The target was a response regulator receiver domain-containing protein from Dinghuibacter, possibly a single domain of it, and the binder was a nanobody. The site was a largely helical surface with exposed hydrophobic side chains among polar and charged ones. All structures and binding effects described here were computed, not measured.

Target sequence: MKKVLVIDDEVDFCLLMKQFLQRKGYAVEIAHTLAEGLDKLQEYHPDLVFLDNNLPDGTGWEMAFSLMRLHPKLKINLISAFKNLMTPVDSQQVRVLEKPVSFSALEAYLY

Starting nanobody: DVQLVESGGGLVQPGGSLRLSCAASESLANINSLAWYRQGPGEQRELVAVIFSGGPTDYADSVKGRFTISRDNAKNMVYLLMSNLRPEDTAVYYCNRLEARPWGQGTQVTVSS

The two are predicted to dock like this:
């Protein structure tokens, strides 16, 4: 696993995620809005995105559906308060991680 | 509940421009994401452009830099401005909410000399 993009408006959470992922050997970029995340998707070509569902300029759920269609090789870990939000989606591309997030649980969502 | 009706298609030469319109039967303020799809002859329907509720947009690689999606909530309209059109852009174009059914009639775009 090479490059990770973390899209979440909570600055402290993003910094902790970056520190954790860097110790696991990933290159990490952070975005705090959906718009910033889309820009960085094009610049850095990440292999994996961690995507919060609640963003100031849209929902992660909407973004994940768009990303599945427009970026088919991208792996997506959607962070949501509702574990079953993506249950009807039959895709290996998207996995759902339930809040609150523990870093021990995060290891299961890495490649 | 919400009907979305596409218009503005037609015959255009390669390199030309065209603006598609999508009229909504109800206020767009309650609709999260709106999208344009297209289906070429013998092809599967594909997502072309999306505009999220907060304003950000994304595009398929094949149209990025040439197409622009926009919305006007006051007029209940979604637009797709297509420029530098190519023959491979020939398709029926559909407007819909992201991942929603059913599909409208669409509007035919034909790029040919």
């Amino acid at each position: 696993m090479k490059k990770v993009l973390v899209i979440d408006d909570e600055v402290d959470f993003c910094l902790l995620m970056k520190q954790f992922l860097q110790r696991k050997g990933y290159a990490v970029e952070i975005a705090h809005t959906l718009a910033e995340g889309l820009d960085k998707l094009q610049e850095y070509h990440p292999d994996l995105v961690f995507l919060d569902n609640n963003l100031p300029d849209g929902t992660g759920w909407e973004m994940a559906f768009s990303l599945m269609r427009l970026h088919p090789k991208l792996k997506i870990n959607l962070i949501s308060a509702f574990k079953n939000l993506m249950t009807p989606v039959d895709s290996q591309q998207v996995r759902v991680l339930e809040k609150p997030v523990s870093f021990s649980a995060l290891e299961a969502y890495l490649y | 509940d919400v009907q979305l009706v596409e218009s503005g298609g037609g015959l255009v030469q390669p390199g030309g421009s065209l603006r598609l319109s999508c009229a909504a039967s109800e206020s767009l303020a309650n609709i999260n994401s709106l999208a344009w799809y297209r289906q070429g002859p013998g092809e599967q329907r594909e997502l072309v452009a999306v505009i999220f509720s907060g304003g950000p947009t994304d595009y398929a690689d094949s149209v990025k830099g040439r197409f622009t999606i926009s919305r006007d909530n006051a007029k209940n309209m979604v637009y797709l401005l297509m420029s530098n059109l190519r023959p491979e852009d020939t398709a029926v174009y559909y407007c819909n909410r992201l991942e929603a059914r059913p599909w409208g009639q669409g509007t035919q775009v034909t790029v040919s000399s």

Numbering ran sequentially along each chain, without an antibody scheme, and all mutations were in the binder. At the start, CDR1 Asn32 and Ser33 hydrogen-bonded to target Glu62. In CDR2, Phe52 lay against target Leu34, Leu38, Glu62, Met63 and Ser66, while Asp58 hydrogen-bonded to target His71. CDR3 Leu98 and Glu99 rested on target Phe65, with Glu99 also forming a salt bridge to target Arg69. This was the first working design.

Round 1 tried Asn32Tyr + Ser33Tyr, which was inferior by the score. Both small CDR1 residues had donated hydrogen bonds to target Glu62, and with the tyrosines the binder could not be placed reliably. Two rings may have been too bulky beside that carboxylate.

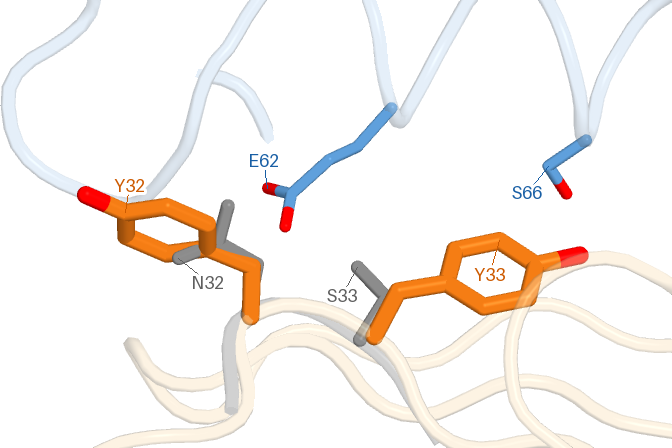
Ser33Tyr and Asn32Tyr are overlaid on the earlier pose near target Glu62 and Ser66, with old side chains gray, new ones orange and target residues blue. Only one of the repeated predictions is pictured each time, with dashes for its possible hydrogen bonds; the text follows the consensus of the predictions, so the two can differ.

In round 2, Ser33Arg + Tyr59Phe also scored as inferior. Arginine might have paired with target Glu62 in place of the serine hydrogen bond, but no dependable pose emerged. CDR2 Tyr59 had only grazed target Leu70, and the two effects could not be separated.

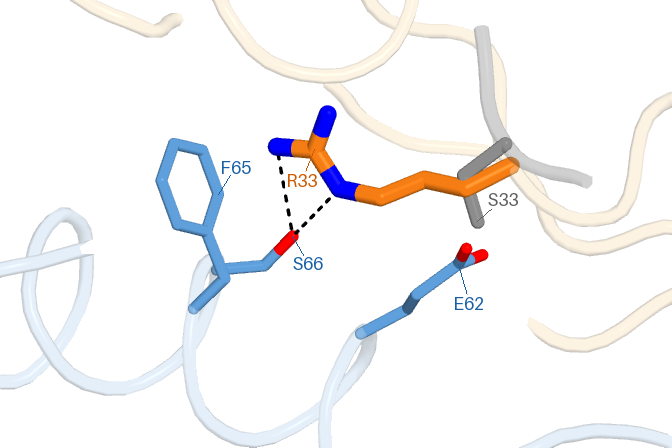
Ser33Arg is shown with target Glu62, Phe65 and Ser66.

Round 3, Asn30Gly + Pro56Ser, was superior by the score and became the working design. CDR1 position 30 had no stable contact before or after. In CDR2, Pro56 had packed against target Leu34, Ala35 and Asp57, whereas serine only brushed Ala35 and Leu38. However, binder Thr57 (through its backbone) and Asp58 gained hydrogen bonds to target Gln42, and Asp58 settled against target His71. Removing the rigid proline may have let the loop reseat, though the glycine could also have contributed.

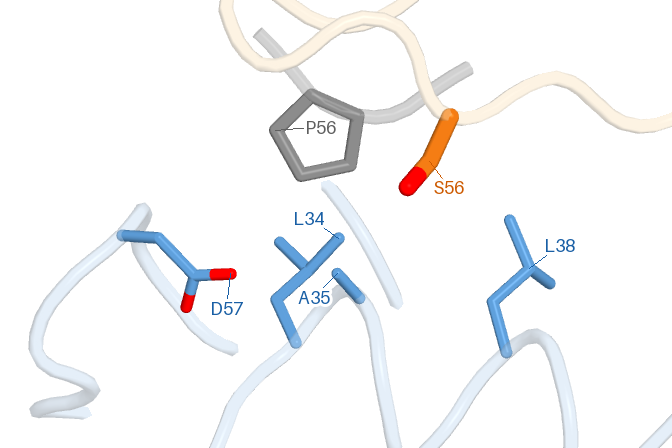
Pro56Ser is shown with target Leu34, Ala35, Leu38 and Asp57.

Phe52Leu + Tyr59Val, in round 4, was far inferior by the score. Phe52 had covered target Leu34, Leu38 and Met63, and the variant had no trustworthy pose. Leucine kept the hydrophobic character but probably could not replace the broad ring. The loss of Tyr59 may also have mattered.

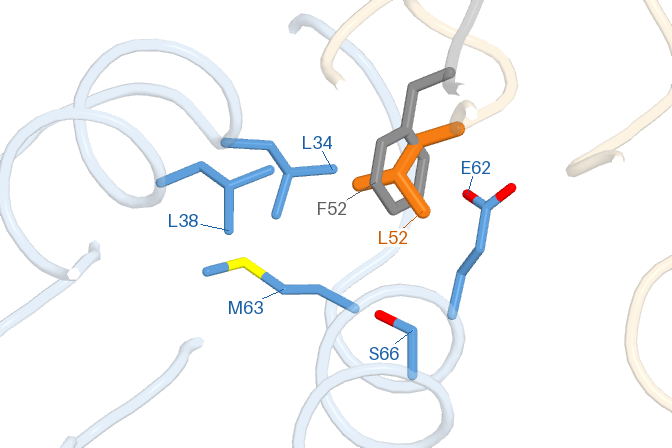
Phe52Leu is shown with target Leu34, Leu38, Glu62, Met63 and Ser66.

Round 5 combined Phe52Gln + Asp58Ser and scored as greatly inferior. The binding geometry became uncertain. Glutamine offered a polar amide to a hydrophobic patch, while serine was probably too short to reproduce the hydrogen bonds from Asp58 to target Gln42 and His71.

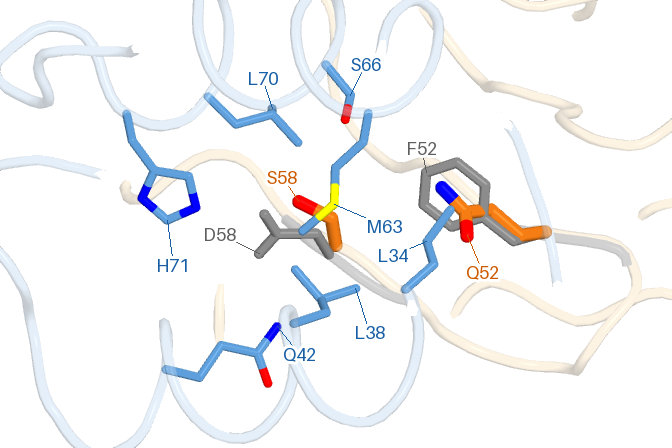
Asp58Ser and Phe52Gln are overlaid on the earlier pose near target Leu34, Leu38, Gln42, Met63 and His71.

For round 6, Asp58Thr + Glu99Gln, the score was again far inferior. Besides its hydrogen bonds, Asp58 had packed against target Leu38, Leu70 and His71, and Glu99 had leaned on target Phe65. No reliable complex was predicted. Both mutations removed a carboxylate, and either could have been responsible.

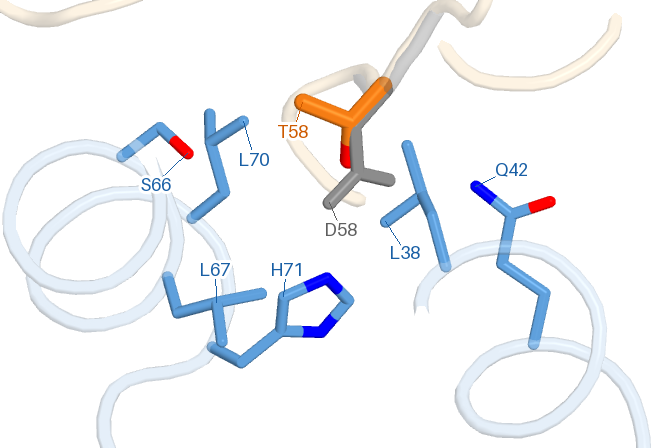
Asp58Thr is overlaid on the earlier pose near target Leu38, Gln42, Leu70 and His71.

Round 7 introduced Val50Lys + Phe52Tyr, inferior by a wide margin in score. CDR2 Val50 had sat at the edge of contact with target Ser66 and Leu70, and the variant could not be positioned with confidence. A long charged side chain there, together with a hydroxyl on ring 52, plausibly suited this mostly nonpolar surface poorly.

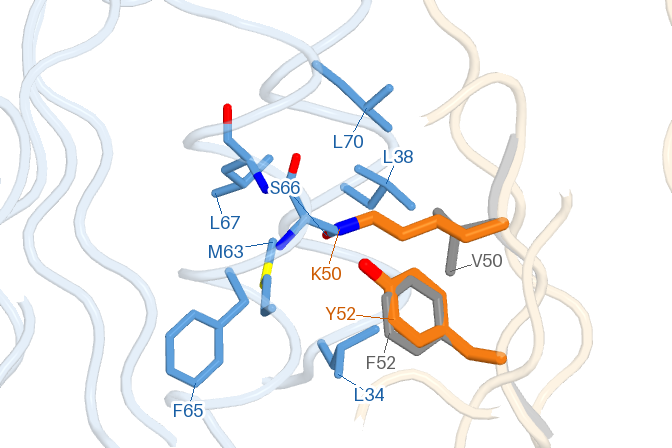
Phe52Tyr and Val50Lys are overlaid on the earlier pose near target Leu38, Met63, Ser66 and Leu70.

With Ser33Leu + Gly54Val, round 8 gave a superior score, and both mutations entered the working design. Ser33 had by then only skimmed target Glu62, and leucine packed against it. In CDR2, Val54 reached target Asp57, where glycine had made no lasting contact. Binder Val50 also closed onto target Ser66 and Leu70. The added nonpolar bulk seemed to improve the fit, even beside acidic residues, whose carbon atoms offer packing surface.

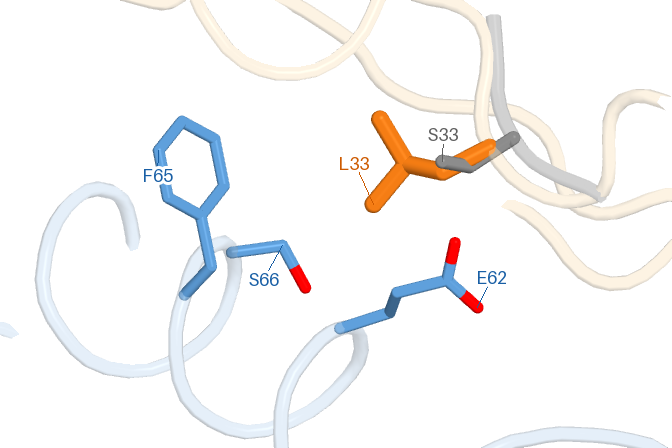
Ser33Leu is shown with target Glu62, Phe65 and Ser66.

Round 9 tested Leu33Ser + Ser56Val, which the score rated inferior. Serine restored a hydrogen bond to target Glu62, and valine packed against target Ala35 and Leu38. Yet binder Val50 lost its packing, and binder Glu99 lost a salt bridge to target Arg69 that the working design had. The local gains apparently came at the expense of the wider fit.

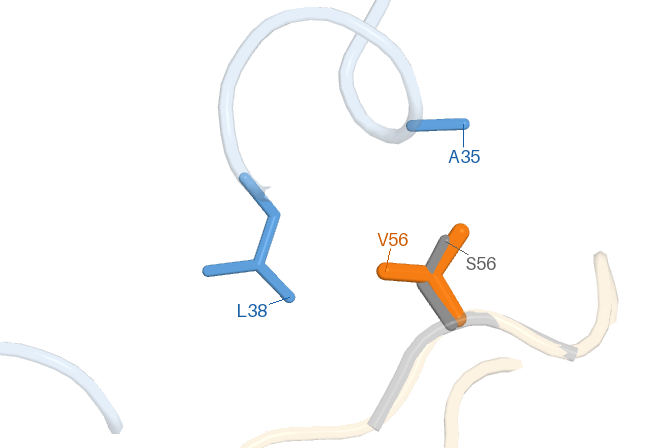
Ser56Val is shown with target Ala35 and Leu38.

Phe52Arg + Leu98Phe made round 10 far inferior by the score. Leu98 had packed against target Glu62 and Phe65, and the variant's placement was unresolved. Arginine would have put a charge against target Leu34, Leu38 and Met63, a likely cost, though the larger ring at 98 could have added to it.

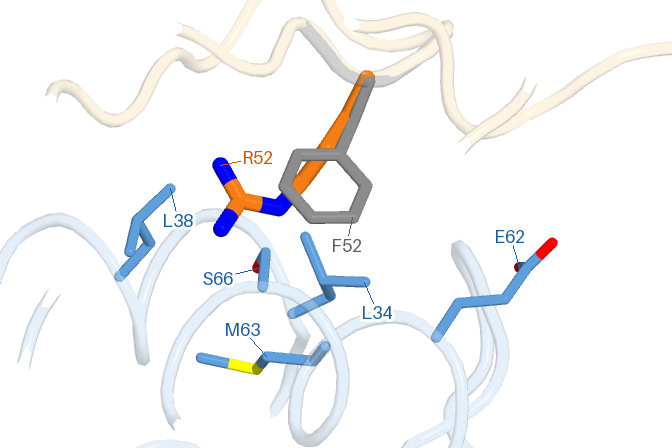
Phe52Arg is overlaid on the earlier pose near target Leu34, Leu38, Glu62, Met63 and Ser66.

In round 11, Phe52Tyr + Tyr59Asp proved inferior by the score. Tyrosine kept the ring's contacts with target Leu34, Leu38 and Met63 and added a hydrogen bond to target Ser66. Binder Asp59 made only glancing contact with target Leu70 and His71. The contacts did not explain the decline.

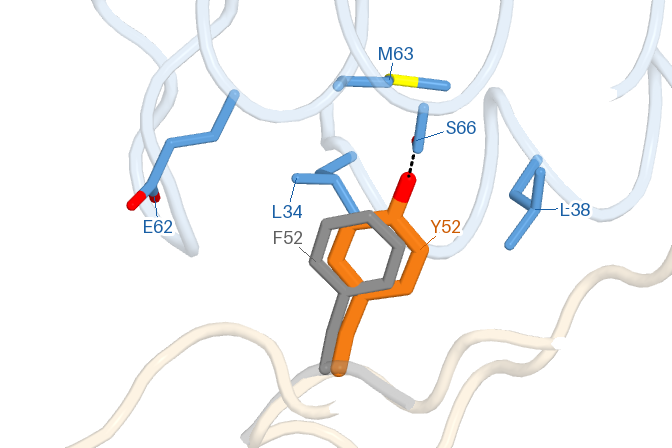
Phe52Tyr is shown with target Leu34, Leu38, Glu62, Met63 and Ser66.

Round 12, Val54Ile + Leu98Gly, returned a much inferior score. No credible pose was found. Isoleucine was a modest enlargement beside target Asp57, whereas glycine removed the whole side chain that had met target Glu62 and Phe65. That made position 98 the likelier cause, although it was not isolated.

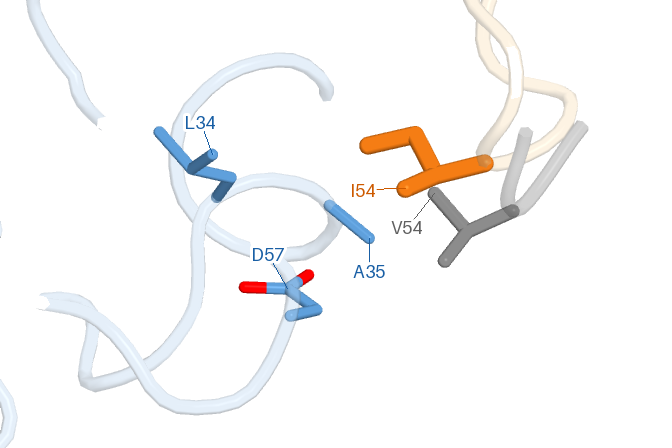
Val54Ile is shown with target Leu34, Ala35 and Asp57.

Round 13 changed CDR3 with Leu98Phe + Glu99Met and was far inferior by the score. Phe98 kept contact with target Phe65 but traded Glu62 for Ser66. Methionine still lay on target Phe65 but, being uncharged, could not form the salt bridge to Arg69. Framework Leu47 also lost contact with target Ser66, and binder Asp58 with target Leu38, suggesting a shift across the interface.

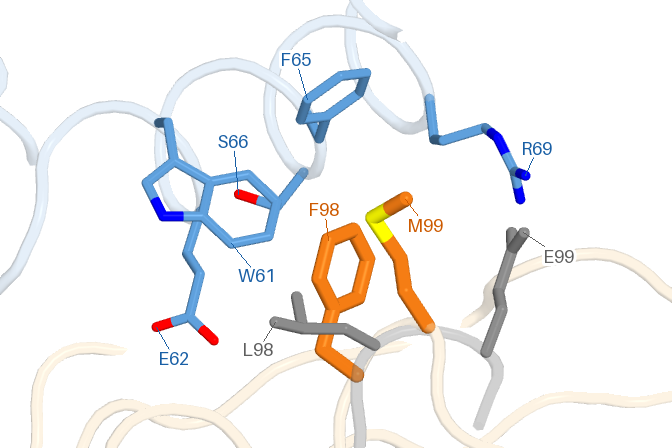
Leu98Phe and Glu99Met are shown with target Trp61, Glu62, Phe65, Ser66 and Arg69.

The score placed round 14, Asn32Arg + Ser56Gly, as greatly inferior. Asn32 had hydrogen-bonded to and packed against target Glu62, while Ser56 had been marginal, and the variant lacked a convincing pose. Arginine may have been too long despite its complementary charge, or glycine may have loosened CDR2.

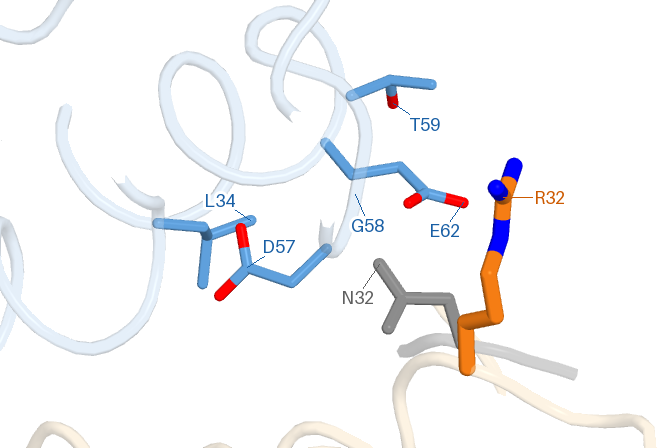
Asn32Arg is shown with target Leu34, Asp57, Gly58, Thr59 and Glu62.

Round 15 brought Leu28Ile + Val54Phe, which scored as superior and became the working design. CDR1 position 28 made no persistent contact in either form. Valine at 54 had reached only target Asp57, but phenylalanine also covered target Leu34 and Ala35, taking over Leu34 from binder Phe52. This extra hydrophobic coverage was the probable benefit, though neither mutation was tested alone.

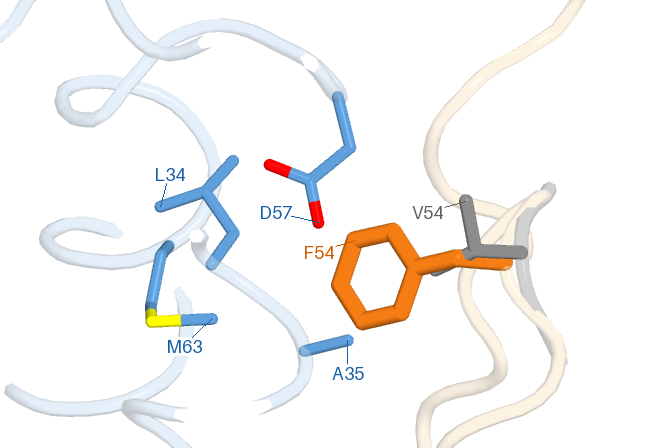
Val54Phe is shown with target Leu34, Ala35, Asp57 and Met63.

In round 16, Phe52Tyr + Leu98Phe was inferior by the score. Tyr52 kept target Leu38 and Met63 and again hydrogen-bonded to Ser66, while Phe98 again exchanged target Glu62 for Ser66. The same binder Leu47 and Asp58 contacts vanished as in round 13, and Glu99 came off target Phe65. The recurrence suggested that a ring at 98 displaced other parts of the binder.

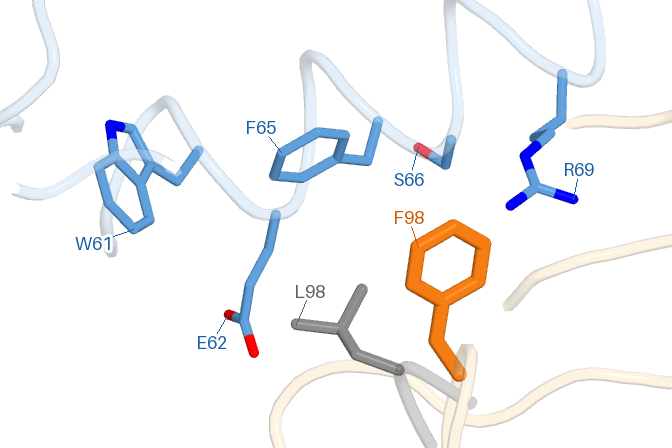
Leu98Phe is shown with target Trp61, Glu62, Phe65, Ser66 and Arg69.

Phe54Ala + Thr57Ile, round 17, came out far inferior by the score. Alanine gave up target Leu34 and Ala35 and hardly reached target Asp57. Binder Ile57 only grazed target Leu38 and Gln42, without the earlier backbone hydrogen bond to Gln42. Binder Val50 lost target Leu70, and Leu98 lost target Glu62, consistent with a generally looser fit.

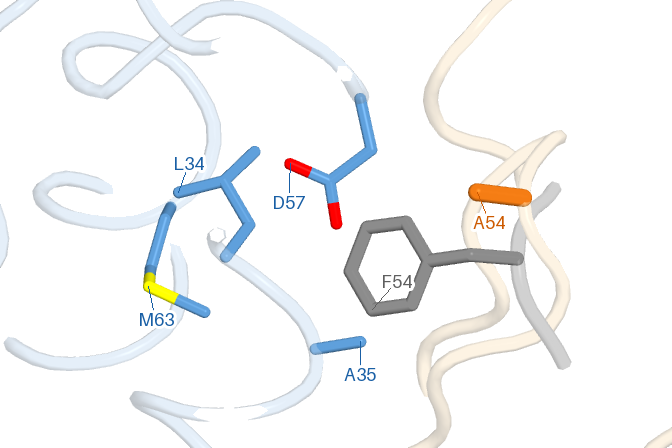
Phe54Ala is shown with target Leu34, Ala35, Asp57 and Met63.

Round 18 paired Phe52Met + Tyr59Phe, with a greatly inferior score. Methionine held target Met63 but lost Leu38, while position 59 stayed at the fringe of target Leu70. A flexible chain apparently filled this patch less well than a flat ring, although the lost hydroxyl at 59 could have contributed.

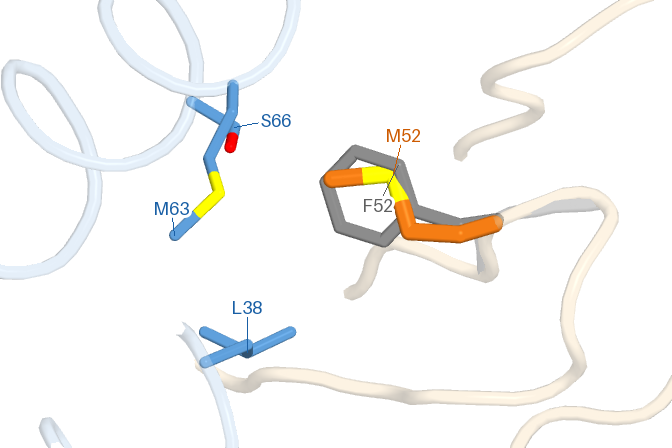
Phe52Met is shown with target Leu38, Met63 and Ser66.

In round 19, Phe54Gly + Asp58Ile was far inferior by the score. The prediction gave no reliable placement. Glycine removed the ring over target Leu34, Ala35 and Asp57, and an isoleucine side chain could not hydrogen-bond to target Gln42 or His71.

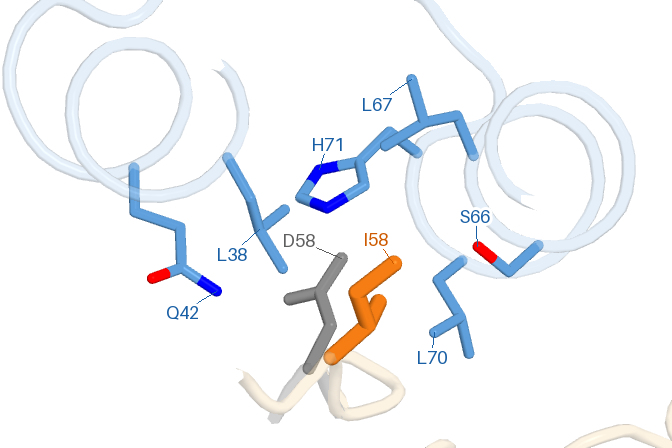
Asp58Ile is overlaid on the earlier pose near target Leu38, Gln42, Leu70 and His71.

The best design overall was that of round 15, which differed from the start by Leu28Ile + Asn30Gly + Ser33Leu + Gly54Phe + Pro56Ser. It was far superior to the start by the score, and its interface was predicted with confidence.

Final nanobody: DVQLVESGGGLVQPGGSLRLSCAASESIAGINLLAWYRQGPGEQRELVAVIFSFGSTDYADSVKGRFTISRDNAKNMVYLLMSNLRPEDTAVYYCNRLEARPWGQGTQVTVSS

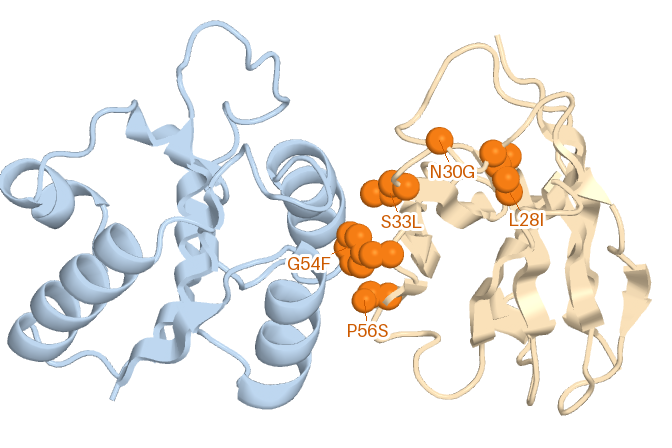
The whole final complex is shown with the target pale blue, the binder pale orange and the side chains that differ from the start as orange spheres.

Although mutations always came in pairs, leaving individual effects inferred, the predictions favored an interface centered on CDR2. Two phenylalanines covered the hydrophobic patch, Phe52 on target Leu38 and Met63, and Phe54 on target Leu34, Ala35 and Asp57. Beside them, the binder's Thr57 backbone hydrogen-bonded to target Gln42, and Asp58 to both Gln42 and His71, with serine at 56 accompanying that arrangement. Aliphatic Leu47 and Val50 suited target Ser66 and Leu70. In CDR3, the models favored leucine at 98 against target Glu62 and Phe65, and an acidic residue at 99 facing target Arg69. In CDR1, they favored compact Asn32 as a hydrogen-bond donor to target Glu62.

The predictions disfavored variants that replaced Phe52, even with tyrosine, shrank Phe54, removed the carboxylate at 58 or 99, or put glycine or phenylalanine at 98. The same held for lysine at 50 and for tyrosine or arginine at 32 or 33. An extra hydrogen bond was not enough by itself to improve predicted binding, and the favored designs added packing while keeping the polar contacts around it.